The target was an ester cyclase from Flavobacteriaceae, possibly a single domain of the full protein. The site was a patch of strands and neighbouring loops, and the binder was a nanobody (VHH) of 118 residues.

Target sequence: MKQLQNKEIIKEMYDVILNRKEKDKANKYIDNEYLPKFNDVNKTLFESFPDILFEIEKIYSDNDNIVTFYNWAGTHTSDYRNIAATGKNIKVKGVSVYVLEDGKVINSKAMPDKLMFFQQLGLIPEDLLEKMMKSQ

Starting nanobody: QVQLQESGGGLVQAGGSLRLSCAASGSIFKYYAMGWYRQAPGKEREFVAAILTNGRRIYADSVKGRFTISRDNAKNTVYLQMNSLKPEDTAVYYCAVRGYRPSDKEYWGQGTQVTVSS

The two are predicted to dock like this:
């Protein structure tokens, strides 16, 4: 029962907060003390990819932990860190873990496929690993 | 299942203006984003501008301040006003729509040529 409720909370958070960007509703899903860190971690990504959308491919529950396997898509229209806007459309896969308490996220860790991300931006050759393995 | 048709392309001298139109065969309210891309000879297709369902407008850095995207929901049409055109703006311009999920099918128009002479 709690596991099903937590899954639905995370699915709704993806829609309302991550996709529709309704920041004023964030306290429904995210603990007040954690919210500043949640916003800080996502700020650069949302600024650089303002059309970003997330899709949950698989979602798992283990007590108060929710794991999402997701993809996201967006267009690199503004600088990302020291990387000038490339104008490229990219799709990136990742995994996130959320810890919930009383139906709210109190901690999270995102593990996006950074190699895929930089390869699609054209910053890392897609055959880099293949070349490195052959040089051994 | 929407069909998109671009119009308004043509030849213009540097510093001139053009207005592109993209007419959709159905409601554009179904889509998260409508926008414009361009492809110059020998280059990859690149993003130009988009308007999101919530009205937010997004521009590539190369066109900010010169291009303006807008939409007319009653006519199911998106516009790109292009001012202060430069020879490097020469390309085929494509209209596209994108759904609310990364996995949703994208729909593209056939393109309209814009040529900016020096």
């Amino acid at each position: 029962m709690k596991q099903l409720q937590n899954k639905e909370i995370i699915k709704e958070m993806y829609d309302v907060i991550l996709n529709r960007k309704e920041k004023d509703k964030a306290n429904k899903y995210i603990d007040n003390e954690y919210l500043p860190k949640f916003n800080d971690v996502n700020k650069t990504l949302f600024e650089s990819f303002p059309d970003i959308l997330f899709e949950i491919e698989k979602i798992y529950s283990d007590n108060d932990n929710i794991v999402t396997f997701y993809n996201w898509a967006g267009t690199h229209t503004s600088d990302y860190r020291n990387i000038a806007a490339t104008g490229k459309n990219i799709k990136v896969k990742g995994v996130s873990v959320y810890v919930l308490e009383d139906g709210k996220v109190i901690n999270s860790k995102a593990m996006p496929d950074k190699l895929m991300f930089f390869q699609q931006l054209g910053l890392i050759p897609e055959d880099l690993l293949e070349k490195m393995m052959k040089s051994q | 299942q929407v069909q998109l048709q671009e119009s308004g392309g043509g030849l213009v001298q540097a510093g001139g203006s053009l207005r592109l139109s993209c007419a959709a065969s159905g409601s554009i309210f179904k889509y998260y984003a409508m926008g414009w891309y361009r492809q110059a000879p020998g280059k990859e297709r690149e993003f130009v501008a988009a308007i999101l369902t919530n009205g937010r407008r997004i521009y590539a850095d190369s066109v900010k301040g010169r291009f303006t995207i807008s939409r007319d929901n009653a006519k199911n049409t998106v516009y790109l006003q292009m001012n202060s055109l430069k020879p490097e703006d020469t390309a085929v311009y494509y209209c596209a729509v994108r759904g609310y999920r990364p996995s949703d099918k994208e729909y593209w128009g056939q393109g309209t040529q814009v040529t900016v002479s020096s």

Numbering runs sequentially along each chain rather than by an antibody scheme. All structures and effects reported here were predicted by computation, not measured.

At the start, the binder's Y32, L52 and R98 surrounded the target's loop residue D51. CDR3 residues R101 to S103 lay against the target's strands around E55, while the framework reached target T75, T77 and G87 to N89.

## Mutant 1: G99E

Binder G99, in CDR3, only grazed target L53. Against the running best, still the starting design, the G99E mutant was predicted to bind far more weakly. It could not be placed reliably on the target. Glycine may have supplied a backbone shape or a close fit that glutamate could not.

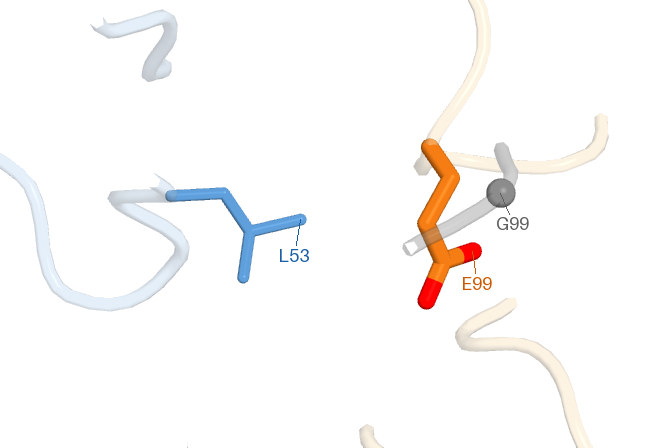
G99E laid onto the earlier pose near target L53, with the old side chain in gray, the new one in orange and the target in blue. Dashes in these pictures mark polar contacts in a single prediction; the text follows the consensus of the predictions, so the two can differ.

## Mutant 2: Y100W

The next CDR3 residue, Y100, also made only marginal contact with target L53. With Y100W, the predicted outcome for binding was an improvement, and this became the running best. W100 packed against target R20 and L53, although binder F47 left target G87 and binder R101 lost its salt bridge to target E55. The larger ring probably spanned the gap between helix and strand better than tyrosine had.

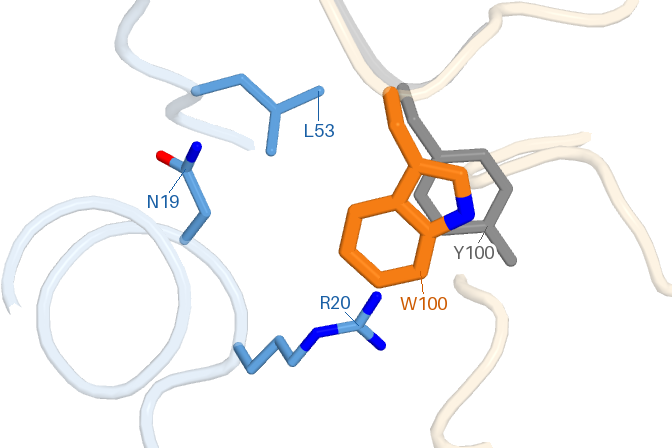
Y100W with target N19, R20 and L53.

## Mutant 3: Y59T and G99D

Binder Y59, in CDR2, brushed target T77, as G99 did target L53. The computed verdict on Y59T with G99D was strongly detrimental. No dependable binding pose emerged. The result echoed the earlier acidic substitution at position 99, though Y59T may also have contributed.

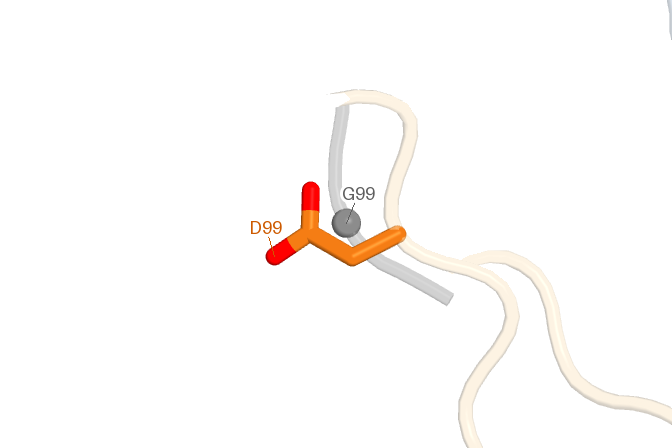
G99D laid onto the earlier pose, with no target residue close enough to draw.

## Mutant 4: R98N and W100D

In CDR3, R98 formed a salt bridge with target D51, and W100 rested on target R20 and L53. Compared with the running best, the mutant carrying R98N and W100D was expected to bind much more weakly. Its position on the target was uncertain. Together the substitutions removed a positive charge and a broad ring while adding an acid near an acidic site, any of which could have hurt.

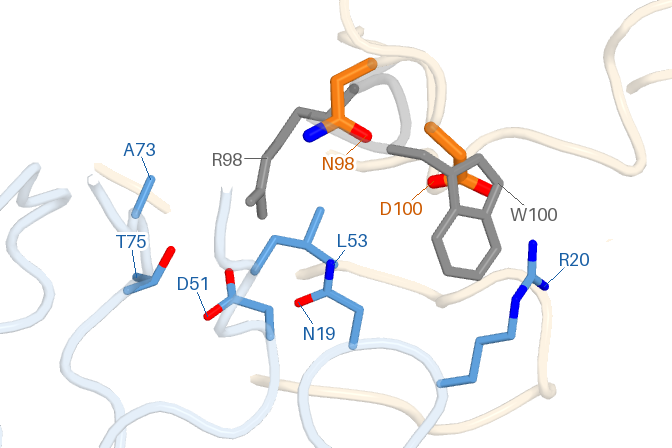
R98N and W100D laid onto the earlier pose, with target R20, D51 and L53 among the residues drawn.

## Mutant 5: R56T and W100F

Binder R56, in CDR2, just reached target P50, while W100 covered target R20 and L53. Making R56T and W100F brought a decline in predicted binding. T56 had no consistent contact, and F100 only skimmed L53, much as tyrosine had. The smaller ring was a plausible cause, but its effect could not be separated from that of R56T.

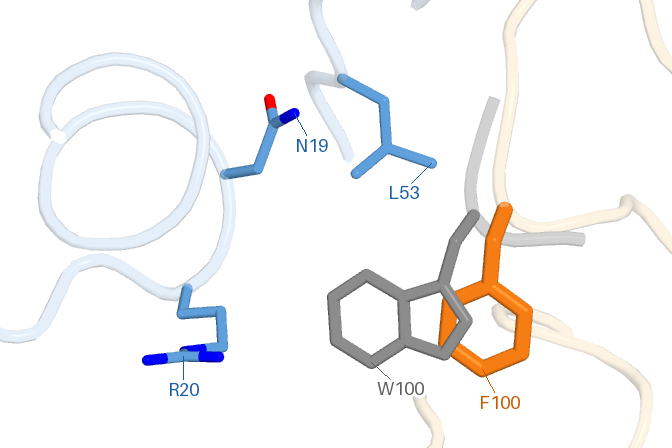
W100F with target N19, R20 and L53.

## Mutant 6: L52V and I58Y

In CDR2, L52 lay against target D51, and I58 against target P50 and D51. The prediction judged L52V with I58Y severely detrimental. It gave no trustworthy arrangement of the complex. Shortening one side chain while enlarging the other may have spoiled the fit around this target loop.

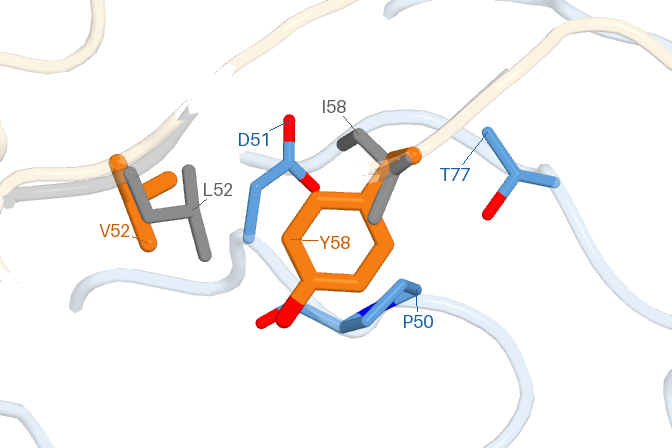
L52V and I58Y laid onto the earlier pose, beside target P50, D51 and T77.

## Mutant 7: A33Q

Binder A33, in CDR1, had no lasting contact with the target. Next to the running best, the A33Q mutant was modelled as a far weaker binder. It did not settle into a clear pose. The longer polar side chain was perhaps hard to accommodate among the neighbours it had in this design.

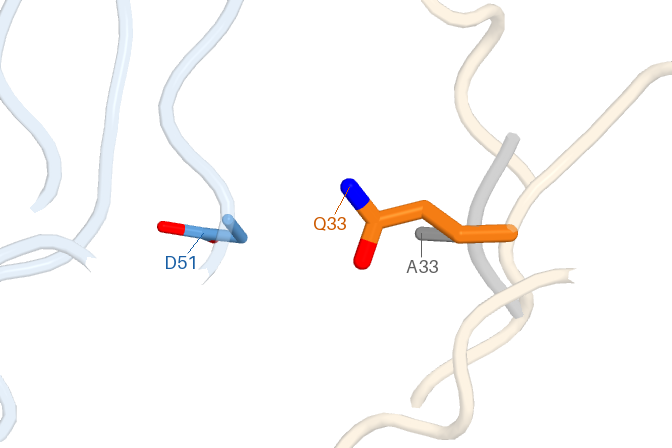
A33Q laid onto the earlier pose, beside target D51.

## Mutant 8: R101Y and P102Y

In CDR3, R101 leaned on target E55. Binder P102 nestled against target L53 to E55 and N71 to A73, with a backbone hydrogen bond to K91. After R101Y and P102Y, predicted binding declined steeply. The pose was too uncertain to assign new contacts. Two adjacent aromatic rings may have been too bulky for a turn held so close to the strands.

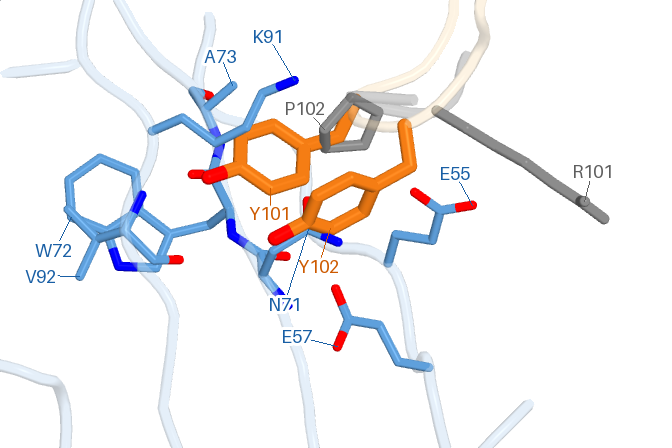
R101Y and P102Y laid onto the earlier pose, near target residues including E55, N71, W72 and K91.

## Mutant 9: G99R and R101D

Binder G99 sat at the fringe of target L53, and binder R101 against target E55. The verdict on G99R with R101D was a large predicted loss. No convincing complex formed. Glycine may again have been missed, and an aspartate facing E55 could have been repelled, but neither substitution was tested alone.

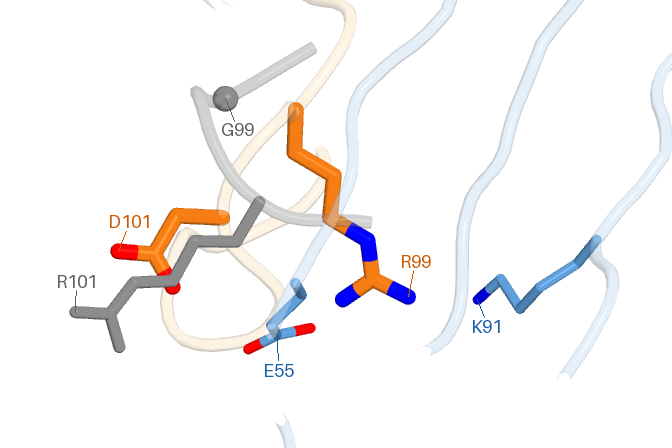
G99R and R101D laid onto the earlier pose, with target E55 and K91.

## Mutant 10: Y32H

Binder Y32, in CDR1, packed against target D51 and L53. Relative to the running best, Y32H was predicted to bind far less tightly. Its placement was unreliable. In these surroundings, the smaller histidine apparently could not replace the support that tyrosine gave.

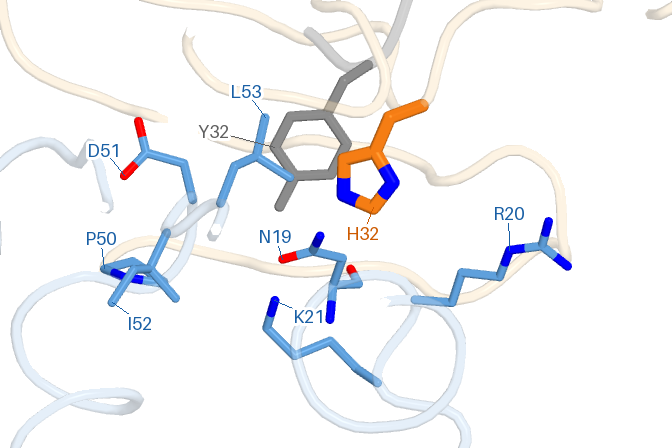
Y32H with target N19 to K21 and P50 to L53.

## Mutant 11: L52Y

Binder L52 provided a CDR2 contact with target D51. The L52Y substitution led to a sharp decline in expected binding. No well-defined pose was found. Since the mutant containing valine here had also fared poorly, the space may suit leucine's size and shape, although valine had not been tested alone.

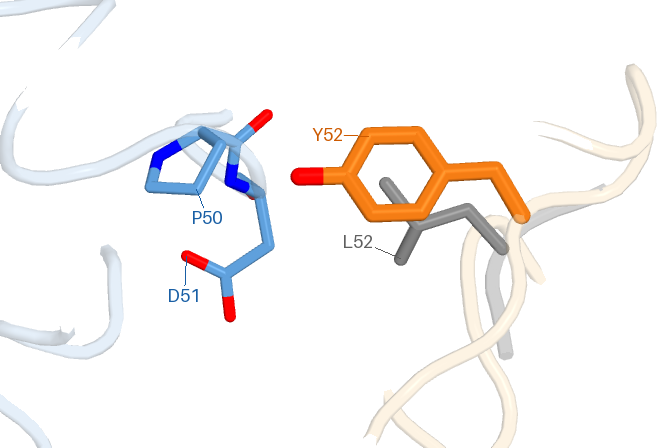
L52Y with target P50 and D51.

## Mutant 12: F29S

Binder F29, in CDR1, made no regular contact with the target. F29S was computed to be beneficial, and it joined Y100W in the running best. S29 did not engage the target either, so the contacts did not explain the gain. An indirect effect on the shape of CDR1 was one possibility.

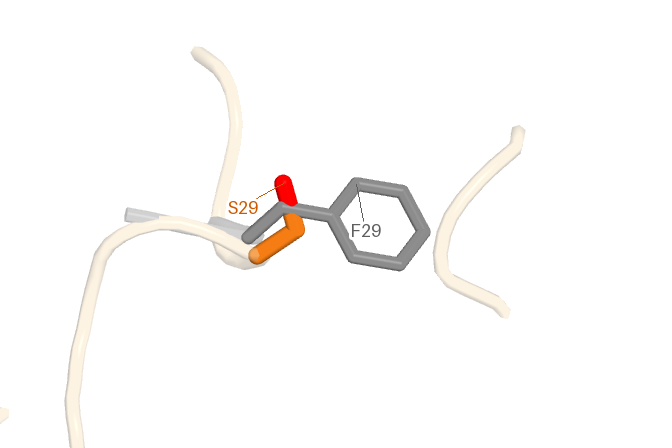
F29S, with no target residue near enough to be shown.

## Mutant 13: Y32F

Binder Y32 still rested on target D51 and L53. Against the new running best, the Y32F mutant was expected to bind much more weakly. F32 kept both contacts and added target A73, while binder I58 lost a contact it had with target T77. These small shifts hardly accounted for so large a drop. They suggested that a polar group on the ring mattered, although no hydrogen bond from the tyrosine to the target had been seen.

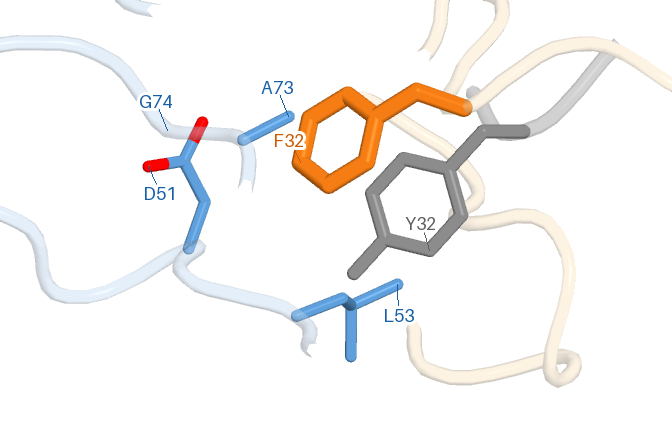
Y32F with the old binder laid onto the new pose, beside target D51, L53, A73 and G74.

## Mutant 14: R98Y

Binder R98, in CDR3, both packed against target D51 and paired with its charge. With R98Y, the modelled outcome was a major decline in binding. The nanobody could not be positioned with confidence. A rigid, neutral ring probably lacked the reach and polar bonding that arginine offered here.

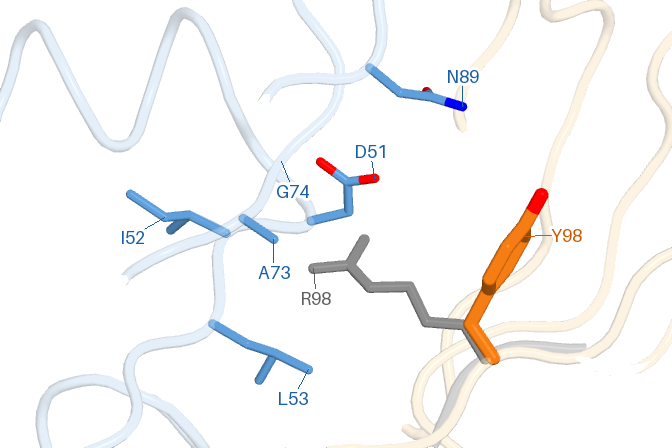
R98Y laid onto the earlier pose, near target residues including D51, L53 and N89.

## Mutant 15: Y32H and A33Q

In CDR1, Y32 contacted target D51 and L53, while A33 had no stable partner on the target. The predicted verdict on Y32H with A33Q was beneficial, and both were carried into the running best. H32 retained the tyrosine's contacts, and Q33 hydrogen-bonded to D51. Binder R98 exchanged its D51 salt bridge for a hydrogen bond to target N89. Binder P102 gained packing against target K91, and binder I58 lost touch with target T77.

Each substitution alone had been strongly unfavorable. The smaller histidine may have made room for glutamine, whose amide then took over from R98 as the polar partner of D51. However, both single mutants had lacked F29S, so that substitution may also have helped the loop accept the pair.

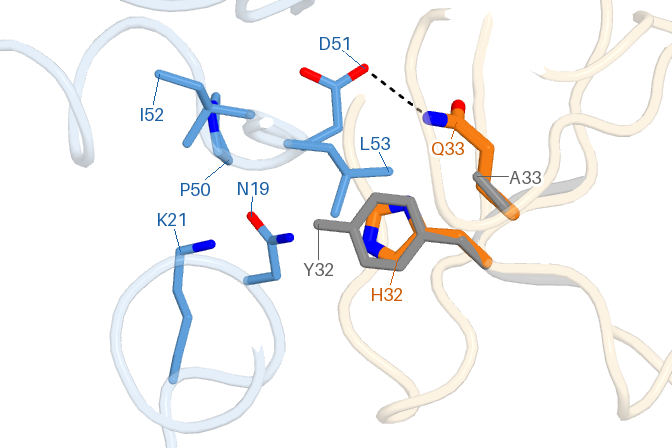
Y32H and A33Q with target N19, K21 and P50 to L53.

## Mutant 16: R101Y

Binder R101, in CDR3, lay alongside target E55. Compared with the running best, R101Y was predicted to bind more weakly. Y101 still packed against E55, but neighbouring P102 lost its packing on target K91. A flexible, positive side chain probably suited the acidic E55 better, even without a salt bridge, and the ring may have nudged the turn.

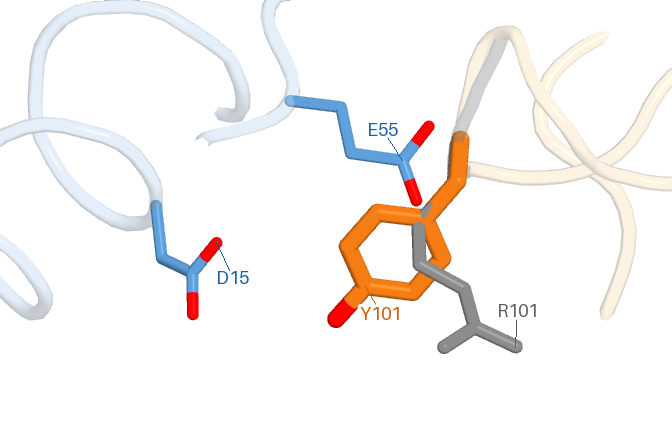
R101Y with target D15 and E55.

## Mutant 17: P102I

Binder P102 contacted target L53 to E55, N71 to A73 and K91, and its backbone hydrogen-bonded to K91. P102I left predicted binding essentially unchanged, so the running best kept proline. I102 covered the same residues, with its backbone hydrogen bond going to E55 instead. Binder I58 regained target T77, and binder K64 hydrogen-bonded to that residue's backbone. The position seemed to need a compact nonpolar side chain rather than proline specifically.

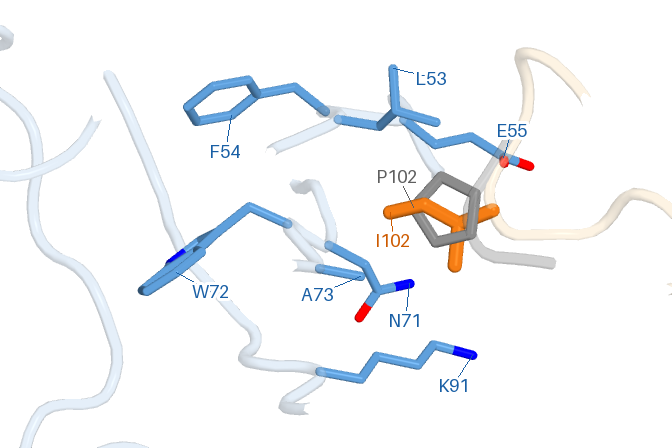
P102I with target L53 to E55, N71 to A73 and K91.

## The resulting design

The best design overall was mutant 15, carrying F29S, Y32H, A33Q and Y100W. It was predicted to bind far better than the starting nanobody, and its interface was modelled with confidence.

Final sequence: QVQLQESGGGLVQAGGSLRLSCAASGSISKYHQMGWYRQAPGKEREFVAAILTNGRRIYADSVKGRFTISRDNAKNTVYLQMNSLKPEDTAVYYCAVRGWRPSDKEYWGQGTQVTVSS

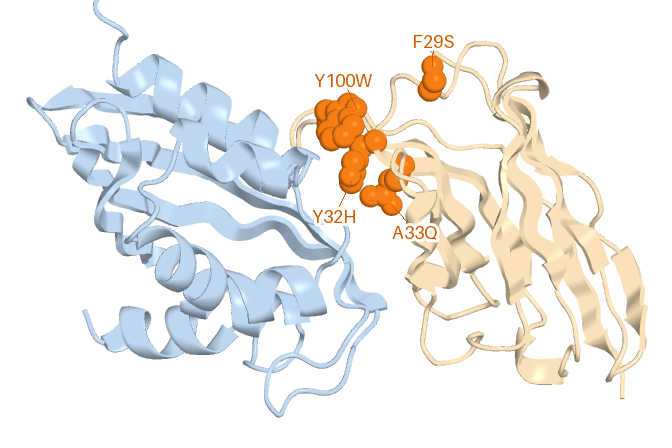
The whole final complex, with the target in pale blue, the binder in pale orange and the side chains that differ from the start as orange spheres.

## What this target wants

The predictions favored a CDR3 that fitted closely over the target's strands. That meant tryptophan at binder position 100 to reach both target R20 and L53, arginine at 101 beside target E55, and proline or isoleucine at 102. Glycine at 99 was preferred, though only charged replacements were tried.

Around target D51, they favored a group of binder residues that appeared to work together: a polar ring at 32, leucine at 52 and isoleucine at 58. The best arrangement paired H32 with Q33, in the presence of S29, with Q33 bonding to D51 and binder R98 to target N89. Binder Y37, F47 and S103 also contacted the target, but they were never varied.

The changes to avoid, according to the predictions, were a charge at binder position 99, tyrosine at 52, 98 or 101, and phenylalanine at 32. Smaller side chains at 100 and tyrosine at 102 also looked unfavorable, with some of that evidence coming only from double mutants. Y32H and A33Q were best treated as a unit, since neither had been favored without the other.